# Design review: a nanobody against a death-on-curing family toxin

An arginine stood out at this site, projecting from a helix between a hydrophobic patch and a rim of further arginines. It belonged to the target, a death-on-curing family toxin from a type II toxin-antitoxin system of Actinomycetes.

Target sequence: MTPNVLIMINSVVLGGSAEIRDAGLLAAAATRPDAVLAGQDAYPTIEQKAAAVLHSVVRTRPFVRGNKATGWIACRMMLRCHRKRPSLSTAEAYDLIDELVTVDMSVAELVAAMKITDR

Starting nanobody: QLQLQESGPGLVKPSETLSLTCTVSGGSISSILYEWGWIRQPPGKGLEWIGHIIVVGGSNYNPSLENRVTISVDTSKNQFSLKLSSVTAADTAVYYCARDSILHDSASDLDYEYRGQGTLVTVSS

The predicted pose of the binder on its target:
């Protein structure tokens, strides 16, 4: 995931120019999937990588608006690129993202809640 | 008014390359919200997923075909294409191009929201 892809997604979400609130938080959200600690990937699976982007965009709010939708679309795109999908209805997805905003949910808990399967 | 139209030769000789183009109208191939795919149906058999491309995400192919398949995009012509090399009689099928939204709750690689009318390609001497 790159900052440019997140910017493009936010632009689509807003139907116009992207609205960056904090460029440092944007860069951090985009690079989180590639984080390495002590020589090991912090997020070794695509499920964890996609959830990490969603988690950062929703919680750190790098955009002025559209953070929930931008984060969800970025997550769905990363999973689709690996032929995977969350097994959630539209309503369940909305509830999960609202929970992510309000509750201290880890990336691991977010992955579990998405019930990701092969397509 | 999205329309997908397959075009290309209906007859291909064994060992040659099958080449098809999908022309997109009523929508843009450059949109990052969509995946662009190819599926096929051999005579008397079910649908088979060939592969897809996501403009910013790259391509994925059916593992049974991946050594012979290339899917590409030509944004200047609003088209995407399929090349399947080293064809045999087993590659005779109706070929469909298709589009799906990355937000569509798709249960399988064959579950596309939009698909073309299909074009028959026969592999024969």
């Amino acid at each position: 995931m790159t900052p440019n892809v997140l910017i493009m997604i936010n632009s689509v979400v807003l139907g116009g120019s992207a609205e960056i609130r904090d460029a440092g938080l944007l860069a951090a959200a985009a690079t989180r999937p590639d984080a390495v600690l002590a020589g090991q990937d912090a997020y070794p699976t695509i499920e964890q990588k996609a959830a990490a982007v969603l988690h950062s965009v929703v919680r750190t709010r790098p955009f002025v608006r559209g953070n929930k939708a931008t984060g969800w679309i970025a997550c769905r795109m990363m999973l689709r690129c690996h032929r995977k999908r969350p097994s959630l209805s539209t309503a369940e997805a909305y509830d999960l993202i609202d929970e992510l905003v309000t509750v201290d949910m880890s990336v691991a808990e977010l992955v579990a809640a998405m019930k990701i399967t092969d397509r | 008014q999205l329309q997908l139209q397959e075009s290309g030769p209906g007859l291909v000789k064994p060992s040659e390359t099958l080449s098809l183009t999908c022309t997109v109208s009523g929508g843009s191939i450059s949109s990052i919200l969509y995946e662009w795919g190819w599926i096929r149906q051999p005579p008397g058999k079910g649908l088979e997923w060939i592969g897809h491309i996501i403009v910013v995400g790259g391509s994925n192919y059916n593992p049974s075909l991946e050594n012979r398949v290339t899917i590409s995009v030509d944004t200047s012509k609003n088209q995407f294409s399929l090349k399947l090399s080293s064809v045999t009689a087993a590659d005779t099928a109706v070929y469909y191009c298709a589009r799906d939204s990355i937000l569509h709750d798709s249960a399988s690689d064959l579950d596309y929201e939009y698909r073309g009318q299909g074009t028959l390609v026969t592999v024969s001497s």

That arginine, R80, formed salt bridges with the binder's E35 and D100 and hydrogen bonds with the CDR3 backbone. The patch included the target's V5, M8, I9, V12, M77 and C81, and the rim its R76, R83, R85 and R119. Numbering runs sequentially along each chain and follows no antibody scheme. All structures and effects came from computation, and none from experiment.

## 1. I54T

The CDR2 edit I54T made a far poorer predicted binder than the start, which remained the working design. I54 had rested against the target's R80 and C81. Threonine is smaller and polar, so it probably covered them less well, but the mutant could not be placed reliably enough to tell.

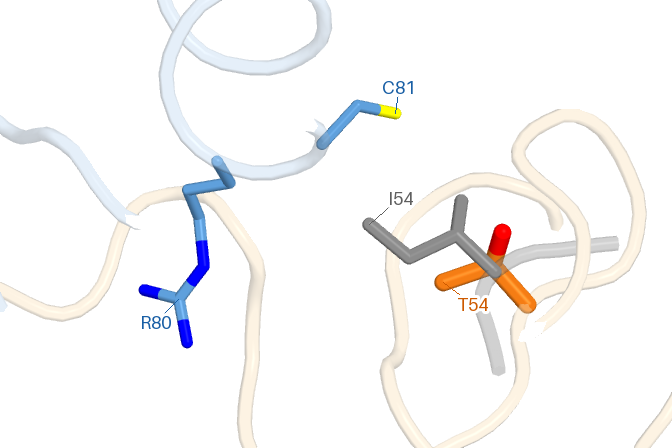
I54T beside the target's R80 and C81, with the old side chain gray, the new one orange and target residues blue. Only one of the repeated predictions is pictured each time, with dashes for its possible hydrogen bonds; the text counts only contacts that most of the models share.

## 2. D100Y

Computed binding went down sharply with D100Y in CDR3, and the edit was dropped. Tyrosine removed the charge that had paired with the target's R80 and added a bulky ring. Either change could have been responsible, as no dependable model of the complex emerged.

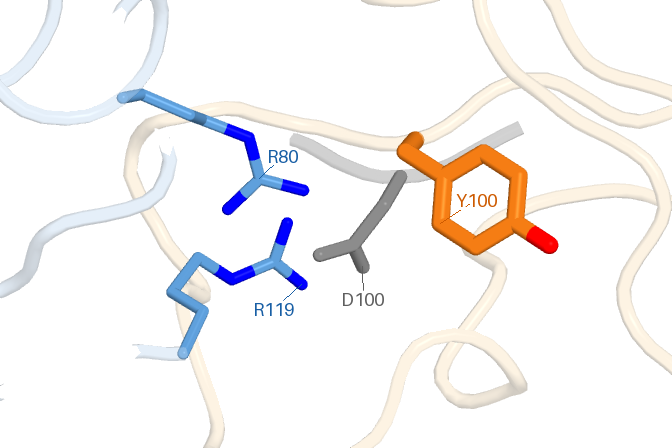
D100Y with the target's R80 and R119.

## 3. E35Q and D105F

Together, E35Q in CDR1 and D105F in CDR3 brought a large predicted loss and were discarded. E35 had formed salt bridges with the target's R80 and R119, and D105 with R85. Removing acids from so basic a surface was a plausible cause, but the mutant's placement was uncertain and neither edit was tested alone.

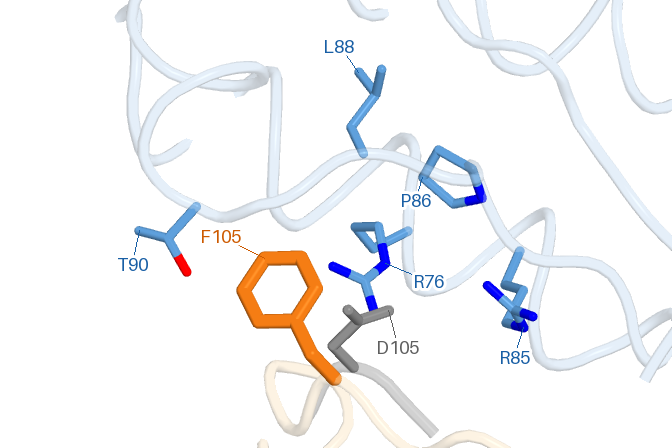
D105F with the target's R76, R85, P86, L88 and T90.

## 4. G57L and D109L

The mutant carrying G57L in CDR2 and D109L in CDR3 was a better predicted binder and became the working design. Glycine had only grazed the target's C81, whereas leucine lay against M77, M78 and C81, probably burying more of that sulfur-rich surface. L109 gave up salt bridges to the target's R83 and R119 but stayed in contact with both, as the long carbon stems of arginines allow. This mutant could not divide the credit between its edits.

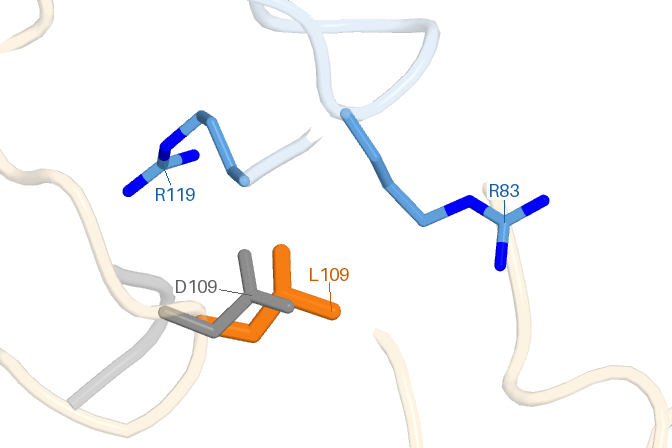
D109L with the target's R83 and R119.

## 5. S31W

S31W in CDR1 was predicted to boost binding and was carried forward. Serine had made no lasting contact, while tryptophan reached the target's V12, presumably extending coverage of the hydrophobic patch. The binder's neighboring I32 shifted from I9 and V12 to V5, and its S108 gained a backbone hydrogen bond to R119.

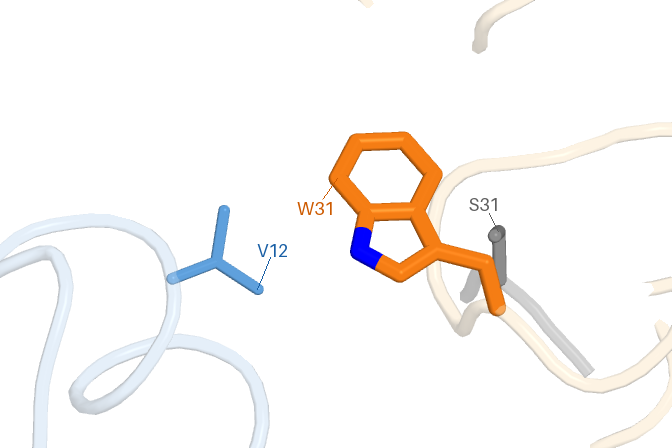
S31W with the target's V12.

## 6. I54M

I54M was predicted to diminish binding, so the working design kept isoleucine. Methionine held the contact with the target's C81 and added M77, but the binder's I32, L33 and L103 lost their respective contacts with V5, V12 and I73. New hydrogen bonds from CDR3 apparently did not compensate. Taken with I54T, this suggested that the position needed both isoleucine's shape and its nonpolar character.

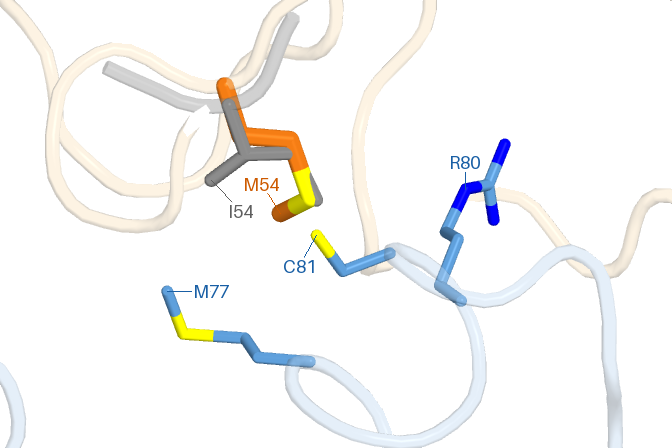
I54M with the target's M77, R80 and C81.

## 7. L57Y and D105A

Computed binding went up with L57Y and D105A, and both entered the working design. L57 had by then been touching the target's M77 and C81; tyrosine kept these and added M1 and M78. Alanine gave up D105's salt bridges to R76 and R85 and found no stable partner. Aromatic rings sit well against methionine, making tyrosine the likelier source of the gain, although the edits were not separated.

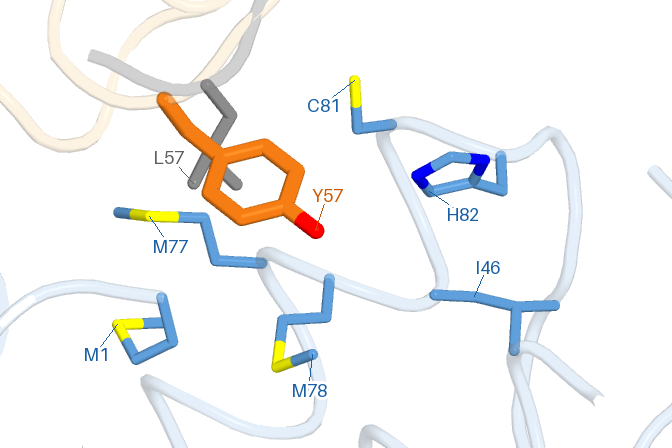
L57Y with the target's M1, I46, M77, M78, C81 and H82.

## 8. V56T and L103V

The pairing of V56T in CDR2 with L103V in CDR3 was predicted to be very harmful and was not kept. V56 had nestled against the target's V5, M8 and M77, of which threonine retained only M8. Binder residue 103 exchanged a backbone hydrogen bond to R76 for contact with I73. A hydroxyl in the hydrophobic patch, a shifted CDR3 backbone or both could have accounted for the loss.

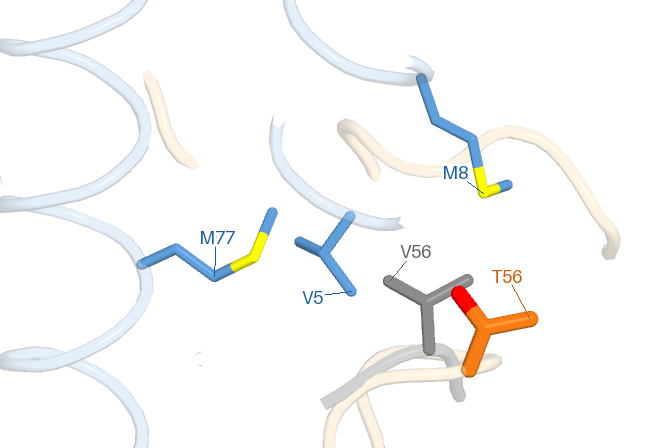
V56T with the target's V5, M8 and M77.

## 9. Y57A and L109D

A large predicted loss followed Y57A and L109D, leaving the working design unchanged. Where tyrosine had spanned the target's M1, M77, M78 and C81, alanine scarcely reached C81, and the binder's H52 also lost its hold on that cysteine. D109 formed a salt bridge with R83 but no longer met R119. Uncovering the methionines seemed the greater cost, though this mutant alone could not establish it.

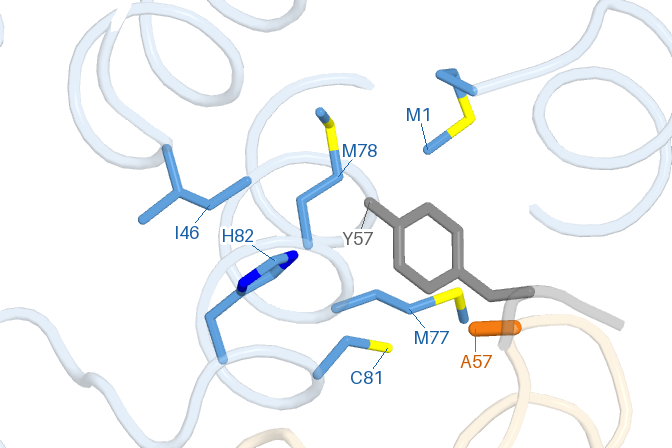
Y57A with the target's M1, I46, M77, M78, C81 and H82.

## 10. I102Y

I102Y in CDR3 gave a much poorer predicted binder and was set aside. Isoleucine had lain against the target's M77 and R80, with a backbone hydrogen bond to R80. Tyrosine kept M77 but moved toward I73 and R76, and the backbone bonds from binder residues 102 and 104 to R80 disappeared. The ring was probably too large to let the loop stay seated around that arginine.

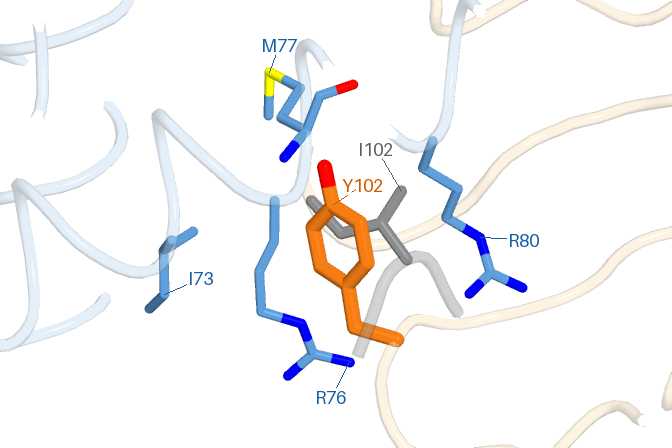
I102Y with the target's I73, R76, M77 and R80.

## 11. I32L and L109D

Combining I32L in CDR1 with L109D lowered computed binding, and neither edit was retained. L32 preserved the contacts with the target's M8, I9 and V12 and added M77, while D109 formed salt bridges with R83 and R119. However, the binder's W31 left V12 and its N60 left R83. These indirect losses may have outweighed the new contacts, but the effect of I32L itself remained unresolved.

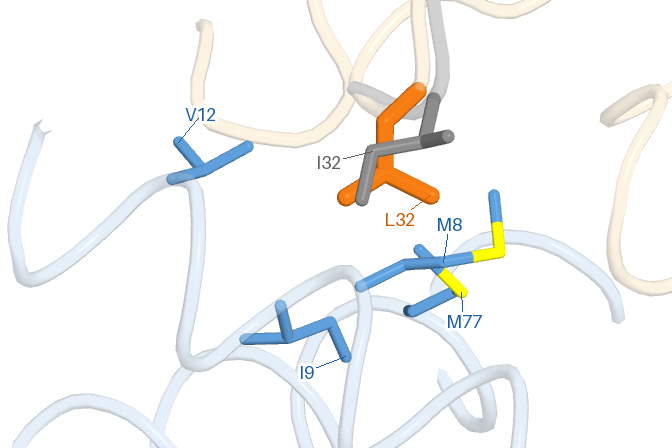
I32L with the target's M8, I9, V12 and M77.

## 12. I102L and A107F

The CDR3 edits I102L and A107F were predicted to be harmful together, so the working design stood. Leucine still touched the target's M77 and R80 but lacked isoleucine's backbone hydrogen bond to R80, and the binder's E35 fitted less closely against that arginine. F107 settled against R85, which alanine had only brushed. A loosened grip on R80 was a reasonable explanation, although A107F could also have contributed.

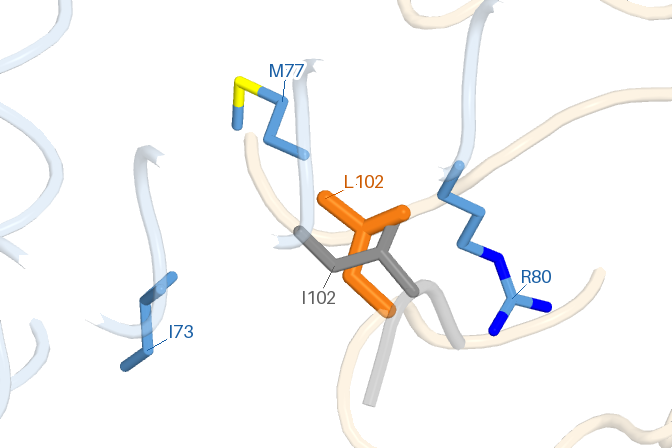
I102L with the target's I73, M77 and R80.

## 13. G58A and L103I

With G58A in CDR2 and L103I in CDR3, computed binding went down steeply, and the mutant was rejected. Alanine pressed on the target's C81, which glycine had hardly reached, and the binder's H52 lost its contact and hydrogen bond there. Like valine earlier, I103 traded the backbone bond to R76 for contact with I73. Crowding near C81 or beta-branching at position 103 may have been at fault; neither was isolated.

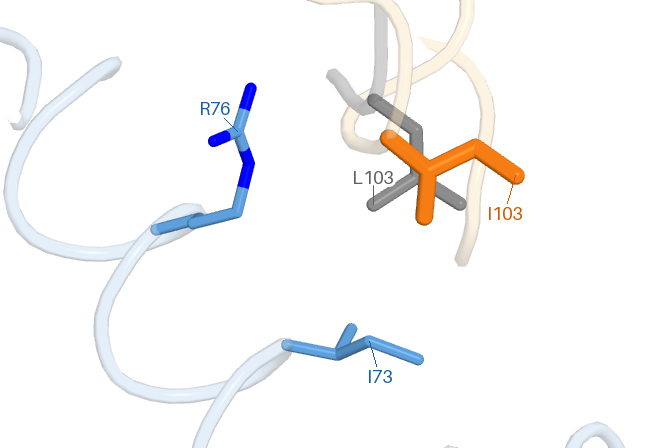
L103I with the target's I73 and R76.

## 14. L109D

On its own, L109D produced a predicted loss, and leucine stayed. Aspartate made salt bridges with the target's R83 and R119, which leucine had simply leaned against, but the binder's N60 and P63 came away from R83. Leucine therefore seemed to support a better overall fit around that arginine. The loss was milder than in mutant 9, implying that Y57A had done additional harm there.

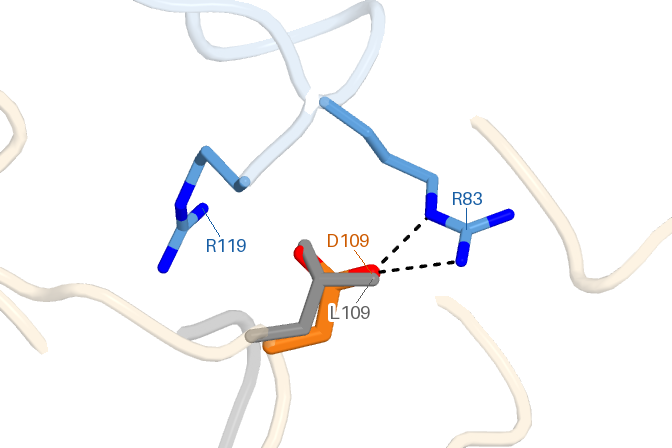
L109D with the target's R83 and R119.

## 15. I102R

I102R was predicted to diminish binding greatly and was not adopted. Arginine kept the backbone hydrogen bond to the target's R80 but lost isoleucine's close fit against M77 and R80, and the binder's S101 and H104 lost their backbone bonds to R80. Charge repulsion probably contributed, though the tyrosine and leucine mutants suggested that shape also mattered here.

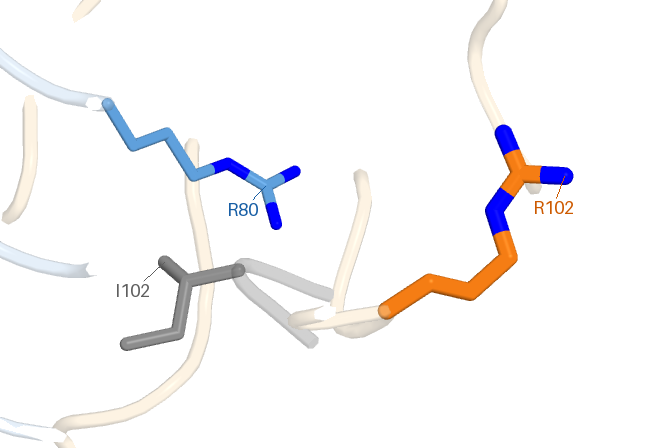
I102R with the target's R80, the old binder laid onto the new pose.

## The best design and what the target favored

Mutant 7 was the best overall, and a far better predicted binder than the start. It carried S31W, G57Y, D105A and D109L, and its interface was modelled with confidence.

Final nanobody: QLQLQESGPGLVKPSETLSLTCTVSGGSISWILYEWGWIRQPPGKGLEWIGHIIVVYGSNYNPSLENRVTISVDTSKNQFSLKLSSVTAADTAVYYCARDSILHASASLLDYEYRGQGTLVTVSS

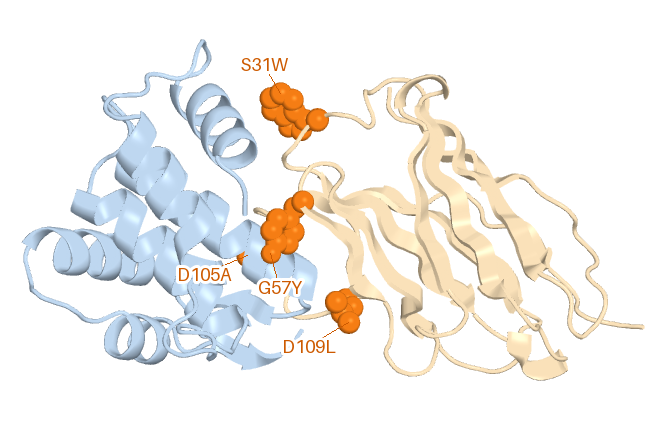
The whole final complex, with the target pale blue, the binder pale orange and side chains that differ from the start as orange spheres.

Around the target's R80, the predictions favored keeping the binder's acidic E35 and D100, with isoleucine at 102 and the CDR3 backbone hydrogen bonds intact. Across the hydrophobic patch they favored large aromatics at binder positions 31 and 57, alongside the compact nonpolar I32, I54 and V56. On the arginine rim, charge pairing counted for less: leucine outperformed aspartate at binder position 109, and the acid at 105 could be spared when Y57 came with the change.

The predictions argued against replacing I54 or I102, putting a ring at 100 or shrinking Y57. On the weaker evidence of paired edits, they also disfavored a polar residue at 56, a side chain at 58 and beta-branching at 103. Added contacts were generally not predicted to help when they came at the expense of the existing fit around the target's R80, C81 and R83.